Q: What surface of the target does this minibinder cover?

A: The target is rat peptidoglycan recognition protein 1. The binder's strands lie against a target helix and nearby loops, while one of its helices covers a loop bearing serine, threonine and leucine side chains. All structures and binding effects here are computed, and would need experiments to confirm them.

Q: Here is the target sequence: CCFVVPRSEWKALPSECSKGLKKPVRYVVISHTAGSFCSSPDSCEQQARNVQLYQMKQLGWCDVAYNFLIGEDGHVYEGRGWTIKGDHTGPIWNPMSIGITFMGDYSHRVPAKRALRAALNLLKCGVSEGFLRSNYEVKGHRDVQSTLSPGDQLYEIIQSWDHYRE

And here is the starting binder: MALRRRFNRAEREEWLAHAREMVEEARRIKREGNLRSVRLRRRFQVGDQEVEIEVQLYLDFLHIF

Computed backbone of the complex, before any changes:
């Protein structure tokens, strides 16, 4: 349905996660990494690896936390994918949601239109492929956990999405 | 990271203000000290609850508890 950059392309470390999600998933949680931006395939592949390494090696997680990551290059990067539970929003929300993070700090900067389009296309594919309910609900990370994520600028934008529910 | 009563709108805004201040301070400390990482932990009164906020910067990544 839509192209996702596979884990092998960004040279992900093997996942150590085993807990799955039950499809169709009802919720989507939008976050940002609050880190460096990346605007090319090479830099975004490196950024995805950097996020994974930080989360696995410093935080001790079984894989990169998110189901998918989005770069300013307009590409979607495969994290845990559609079927494995994330570690993005705590024990209540993780098993009921797909976590999508934008790689960058969107406190004072709006995402590139191509990145926003990529996120929306990914969600359409999720519904088409049966991974998301047709009436899925989008939450901002700050709506469901105490955090500044997804940053004020991105948060303003996602509140305008048709599927957004506070 | 303690579980606590959910914040109302005013309490959430107060928490966010504290978190923003801590992030700015952590970034300043990291930059001025040329450090690889910074960890700040502080307690605040938010409404009628005492909460703890911890900010971790590692390289260019941020994590808040």
């Amino acid at each position: 349905c839509c192209f996702v950059v596979p884990r092998s392309e960004w040279k992900a470390l093997p996942s150590e996660c085993s807990k799955g999600l039950k499809k169709p998933v009802r919720y989507v949680v939008i976050s940002h990494t609050a880190g460096s931006f990346c605007s090319s395939p090479d830099s975004c592949e490196q950024q995805a690896r950097n996020v994974q390494l930080y989360q696995m090696k410093q935080l001790g997680w079984c894989d990169v936390a998110y189901n998918f990551l989005i770069g300013e290059d307009g590409h979607v990067y495969e994290g845990r994918g559609w079927t494995i539970k994330g570690d993005h929003t705590g024990p209540i929300w993780n098993p009921m949601s797909i976590g999508i993070t934008f790689m960058g700090d969107y406190s004072h900067r709006v995402p590139a239109k191509r990145a926003l389009r990529a996120a929306l296309n990914l969600l359409k594919c999720g519904v088409s492929e049966g991974f998301l309910r047709s009436n899925y609900e989008v939450k901002g990370h700050r709506d469901v956990q105490s955090t500044l994520s997804p940053g004020d600028q991105l948060y303003e934008i996602i509140q305008s999405w048709d599927h957004y529910r506070e | 990271m303690a579980l606590r009563r959910r914040f109302n709108r005013a309490e959430r805004e107060e928490w966010l203000a504290h978190a923003r201040e801590m992030v700015e301070e952590a970034r300043r400390i990291k930059r001025e000290g040329n450090l690889r990482s910074v960890r700040l932990r502080r307690r605040f009164q938010v409404g009628d609850q005492e909460v703890e906020i911890e900010v971790q910067l590692y390289l260019d990544f941020l994590h808040i508890f």

Does H63R cost us anything in binding to the target?

A: No, it is predicted to gain a great deal. In the binder's third strand, His63 rests against target Trp61, whereas Arg63 lies against target Leu59, perhaps using the hydrocarbon stretch of its long side chain. Elsewhere, binder Val23 gains contact with target Leu148, and binder Gln56 loses its hydrogen bond to target Tyr54. This design becomes the running best.

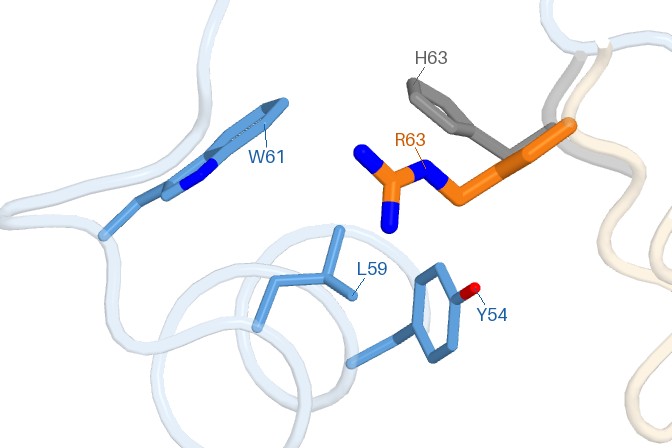
H63R, with the old side chain in gray, the new one in orange, and target Tyr54, Leu59 and Trp61 in blue. Only one of the repeated predictions is pictured each time, with dashes for its possible hydrogen bonds; the description keeps to bonds found in a majority of the models.

Q: Does the A19M variant bind the target more tightly than the running best?

A: No; predicted binding is much weaker. Ala19, in the binder's second helix, sits against target Leu148. With methionine there, the binder cannot be placed reliably, so there are no new contacts to compare. A plausible inference is that the helix approaches too closely to admit a long side chain. Ala19 stays.

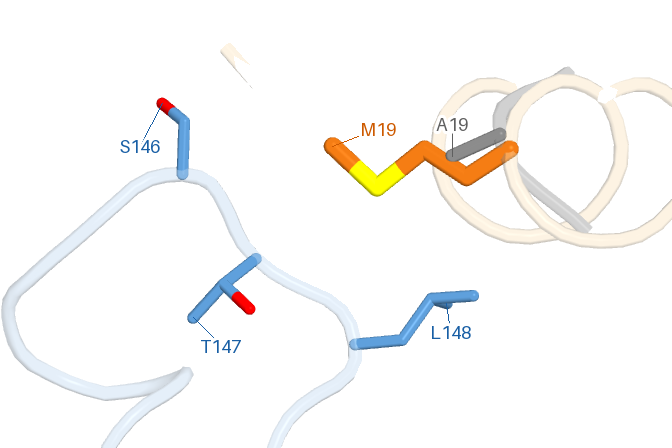
A19M, shown with target Ser146, Thr147 and Leu148.

Q: How does L62I change affinity for the target?

A: It probably lowers it sharply. Leu62, in the binder's third strand, nestles against target Ala34, and the isoleucine design has no dependable binding arrangement. The two side chains are equal in size, but isoleucine branches nearer the backbone, which suggests that shape matters here. Leu62 is kept.

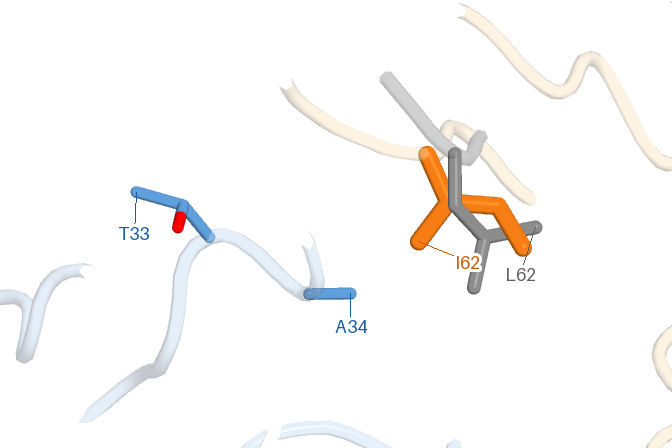
L62I, shown with target Thr33 and Ala34.

Q: Might the F61Y variant be expected to bind the target more poorly?

A: Yes, far poorer binding is expected. Phe61, on the same binder strand, lies across Asn50, Val51 and Tyr54 of the target helix. Tyrosine adds only a hydroxyl, yet the binder's placement becomes uncertain. That polar group may lack room or a hydrogen-bond partner. The mutation is dropped.

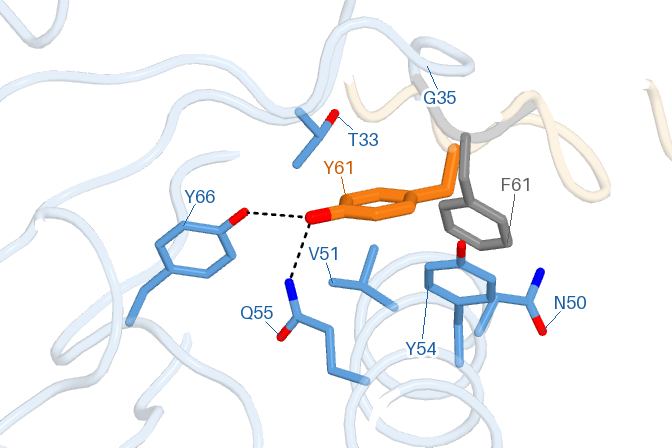
F61Y among target residues including Asn50, Val51 and Tyr54.

Q: How would you classify the effect of W15Y on affinity: enhancing, neutral or detrimental?

A: Strongly detrimental, by prediction. Trp15, in the binder's second helix, covers target Ser146 and Thr147, and no convincing complex emerges with tyrosine. The smaller ring may be unable to cover this loop as the broad indole does. Trp15 remains.

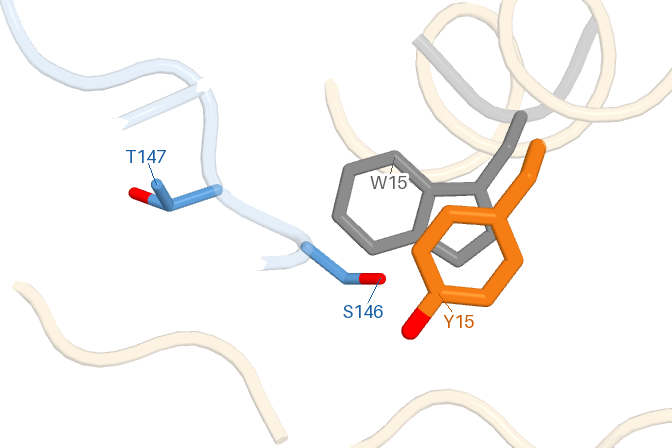
W15Y, shown with target Ser146 and Thr147.

Q: Does F61I cost us anything in binding?

A: Yes, a large loss is predicted. Where binder Phe61 meets target Asn50, Val51 and Tyr54, isoleucine gives no trustworthy fit. It is hydrophobic but has no ring, so together with the tyrosine result this suggests a site suited to a flat, wholly nonpolar side chain. Phe61 stays.

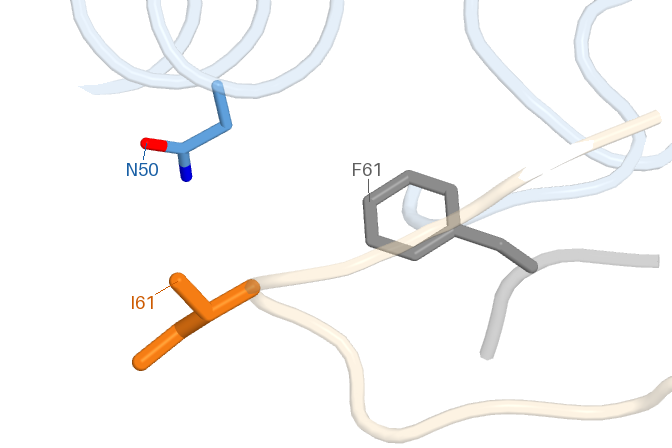
F61I with target Asn50, the old binder overlaid on the new pose.

Q: Does the R4Y variant bind more tightly than the running best?

A: Yes, it is predicted to bind more tightly. Arg4, in the binder's first helix, hydrogen-bonds to target Ser146 in the starting design but has no consistent partner in the running best. Tyr4 settles against target Asp143, and binder Leu3 gains contact with target Ser146. A rigid ring may offer a steadier surface than flexible arginine. The running best is now H63R+R4Y.

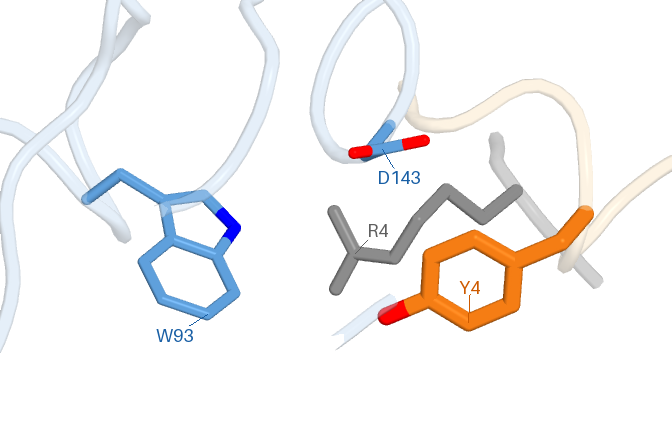
R4Y with target Trp93 and Asp143, the old binder overlaid on the new pose.

Q: How does R12N change affinity for the target?

A: It probably lowers it. Arg12, in the binder's second helix, just grazes target Glu166, while Asn12 brushes target Arg142 and Ser146. The binder shifts: its Met1 meets target Trp93, its Tyr4 meets target Ile92, and its Arg5 hydrogen-bonds to the backbone of target Arg142, while its Leu3 leaves target Ser146. Losing arginine's reach and its attraction to glutamate may outweigh the gains, though the shift obscures the cause. Arg12 is kept.

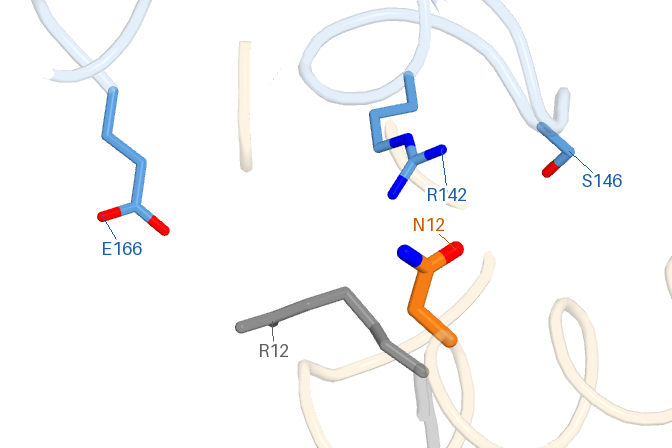
R12N, shown with target Arg142, Ser146 and Glu166.

Q: Might the R5E variant be expected to bind more poorly?

A: No; it is expected to bind better. Arg5, in the binder's first helix, holds no lasting contact, and Glu5 only skims target Val144. The larger change is next door: binder Tyr4 now hydrogen-bonds to the backbone of target Arg142 and lies against target Gln145 and Ser146, while binder Leu3 loses its contact with that serine. The benefit may therefore be indirect, through better seating of the tyrosine. The running best becomes H63R+R4Y+R5E.

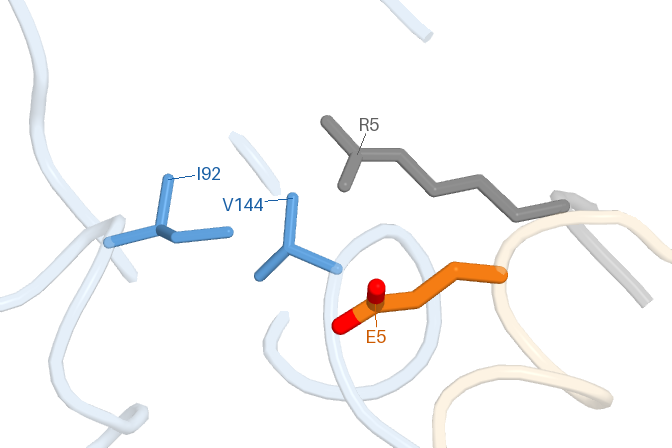
R5E, shown with target Ile92 and Val144.

Q: Is the effect of R9N on affinity enhancing, neutral or detrimental?

A: Detrimental, as modelled. Arg9, in the binder's second helix, makes glancing contact with target Glu166, and Asn9 finds no regular partner. Binder Tyr4 also loses its contacts with target Arg142, Gln145 and Ser146. Instead, the backbone of binder Met1 hydrogen-bonds to target Ser146, and binder Ala2 meets target Val144. Either the lost charge or this rearrangement could be responsible. Arg9 remains.

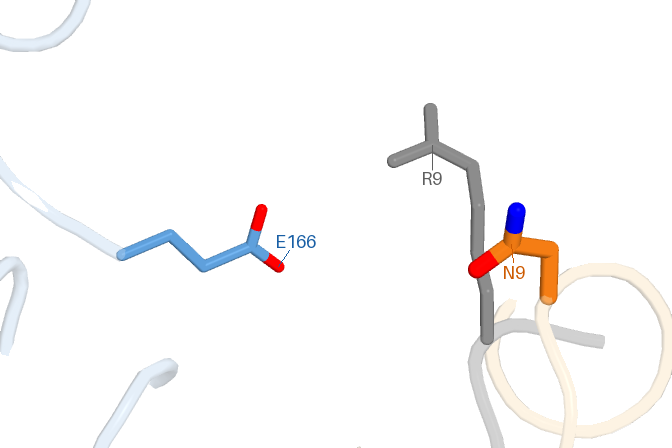
R9N, shown with target Glu166.

Q: Does R63Y cost us anything in binding?

A: Yes, predicted binding falls steeply. In the binder's third strand, Tyr63 keeps arginine's contact with target Leu59 and adds target Tyr54. Binder Met1 also reaches target Pro91, and binder Arg12 forms a salt bridge with target Glu166. However, binder Arg27 and Asp60 lose their hydrogen bonds to the target backbone at Ala34 and Ser36, respectively, and binder Tyr58 parts from target Gln58. Accommodating the ring may loosen the surrounding interface. Arg63 stays.

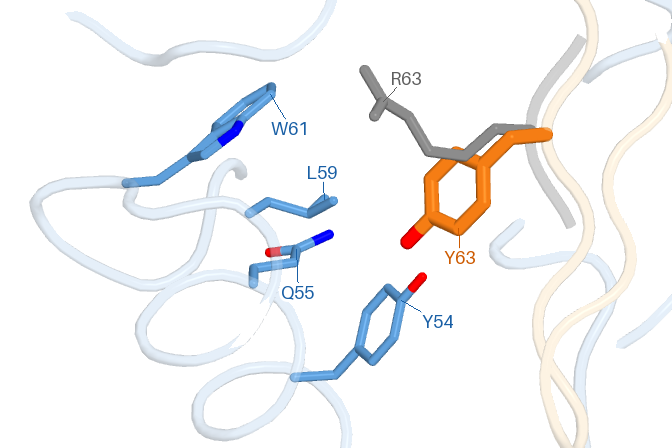
R63Y, shown with target Tyr54, Gln55, Leu59 and Trp61.

Q: Does the R63A variant bind more tightly than the running best?

A: No; computed binding is far weaker. Binder Ala63 gives up arginine's contact with target Leu59 without a steady replacement, and the binder moves. Its Tyr4 again lets go of target Arg142, Gln145 and Ser146, as its Met1 and Ala2 engage target Ser146 and Val144. A methyl group is presumably too short to brace the strand against the target. The mutation is dropped.

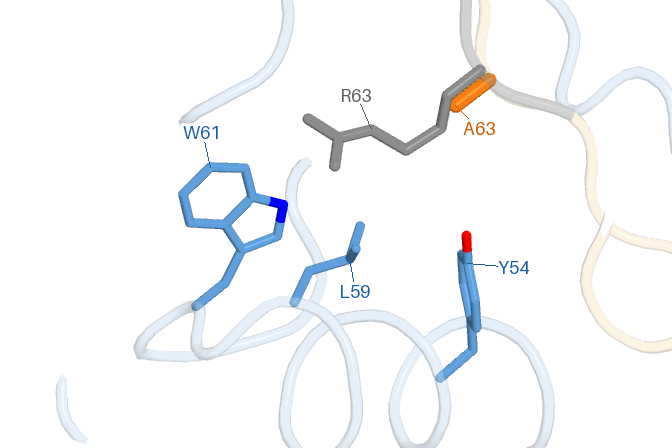
R63A, shown with target Tyr54, Leu59 and Trp61.

Q: How does I64L change affinity for the target?

A: It probably lowers it. Ile64, in the binder's third strand, touches target Leu148, and Leu64 touches both that residue and target Thr147, so the local contacts do not explain the loss. The cost may lie farther away, where the binder makes the same exchange of Tyr4 contacts for those of Met1 and Ala2. Ile64 is kept.

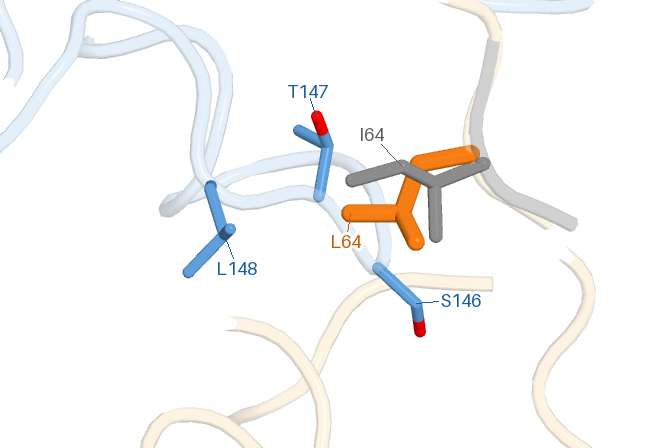
I64L, shown with target Ser146, Thr147 and Leu148.

Q: Might the R63D variant be expected to bind more poorly?

A: Yes, poorer binding is expected. Binder Asp63 trades arginine's contact with target Leu59 for a hydrogen bond to target Tyr54. Binder Arg12 gains a hydrogen bond to target Tyr155 and a salt bridge with target Glu166, while binder Tyr58 loses target Gln58. The new polar contacts may soften the loss. Since reversing the charge costs less than tyrosine or alanine does, positive charge alone is unlikely to explain arginine's advantage. Arg63 remains.

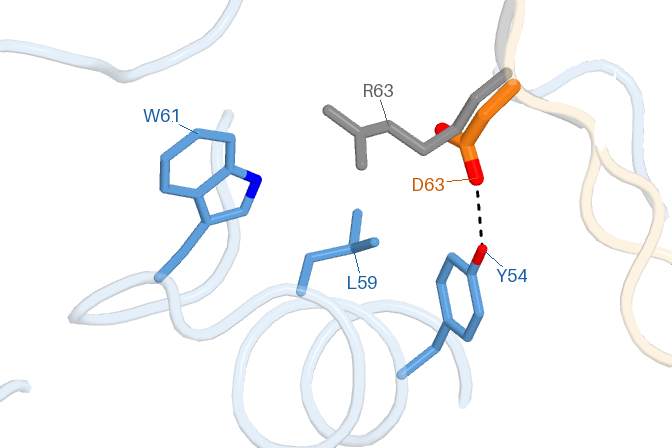
R63D, shown with target Tyr54, Leu59 and Trp61.

Q: Which design is best overall?

A: R4Y+R5E+H63R, which has a confidently modelled interface and is predicted to bind far better than the start. Its sequence is: MALYERFNRAEREEWLAHAREMVEEARRIKREGNLRSVRLRRRFQVGDQEVEIEVQLYLDFLRIF

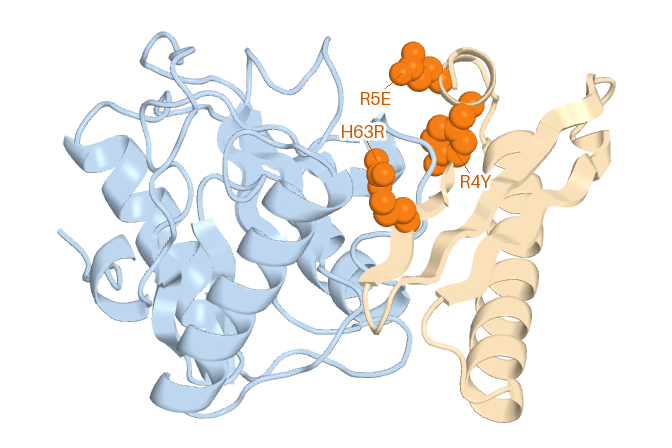
The final complex, with the target in pale blue, the binder in pale orange, and the side chains changed by R4Y+R5E+H63R as orange spheres.

Q: What does this target want from a binder?

A: The predictions favor close packing around target Leu148, supplied by binder Leu16, Ala19, Arg20, Val23 and Ile64, with a small side chain at 19 and a broad tryptophan at 15 over the adjoining loop residues. Along the binder's third strand, they favor phenylalanine at 61 against the target helix, leucine at 62, and long, flexible arginine at 63 beside target Leu59. In its first helix, they favor a tyrosine at 4 that both packs and hydrogen-bonds, apparently helped by glutamate at 5.

The modelled interface also retains salt bridges from binder Arg20 and Arg27 to target Asp152 and Asp105, respectively, and hydrogen bonding from binder Asp60 to target Ser36, though no mutation tests these directly.

The predictions argue against adding bulk at binder position 19, shortening Arg9 or Arg12 to asparagine, and assuming that similar side chains are interchangeable at 15, 61, 62 or 64. They favor preserving the existing fit over adding a contact that comes at the expense of others.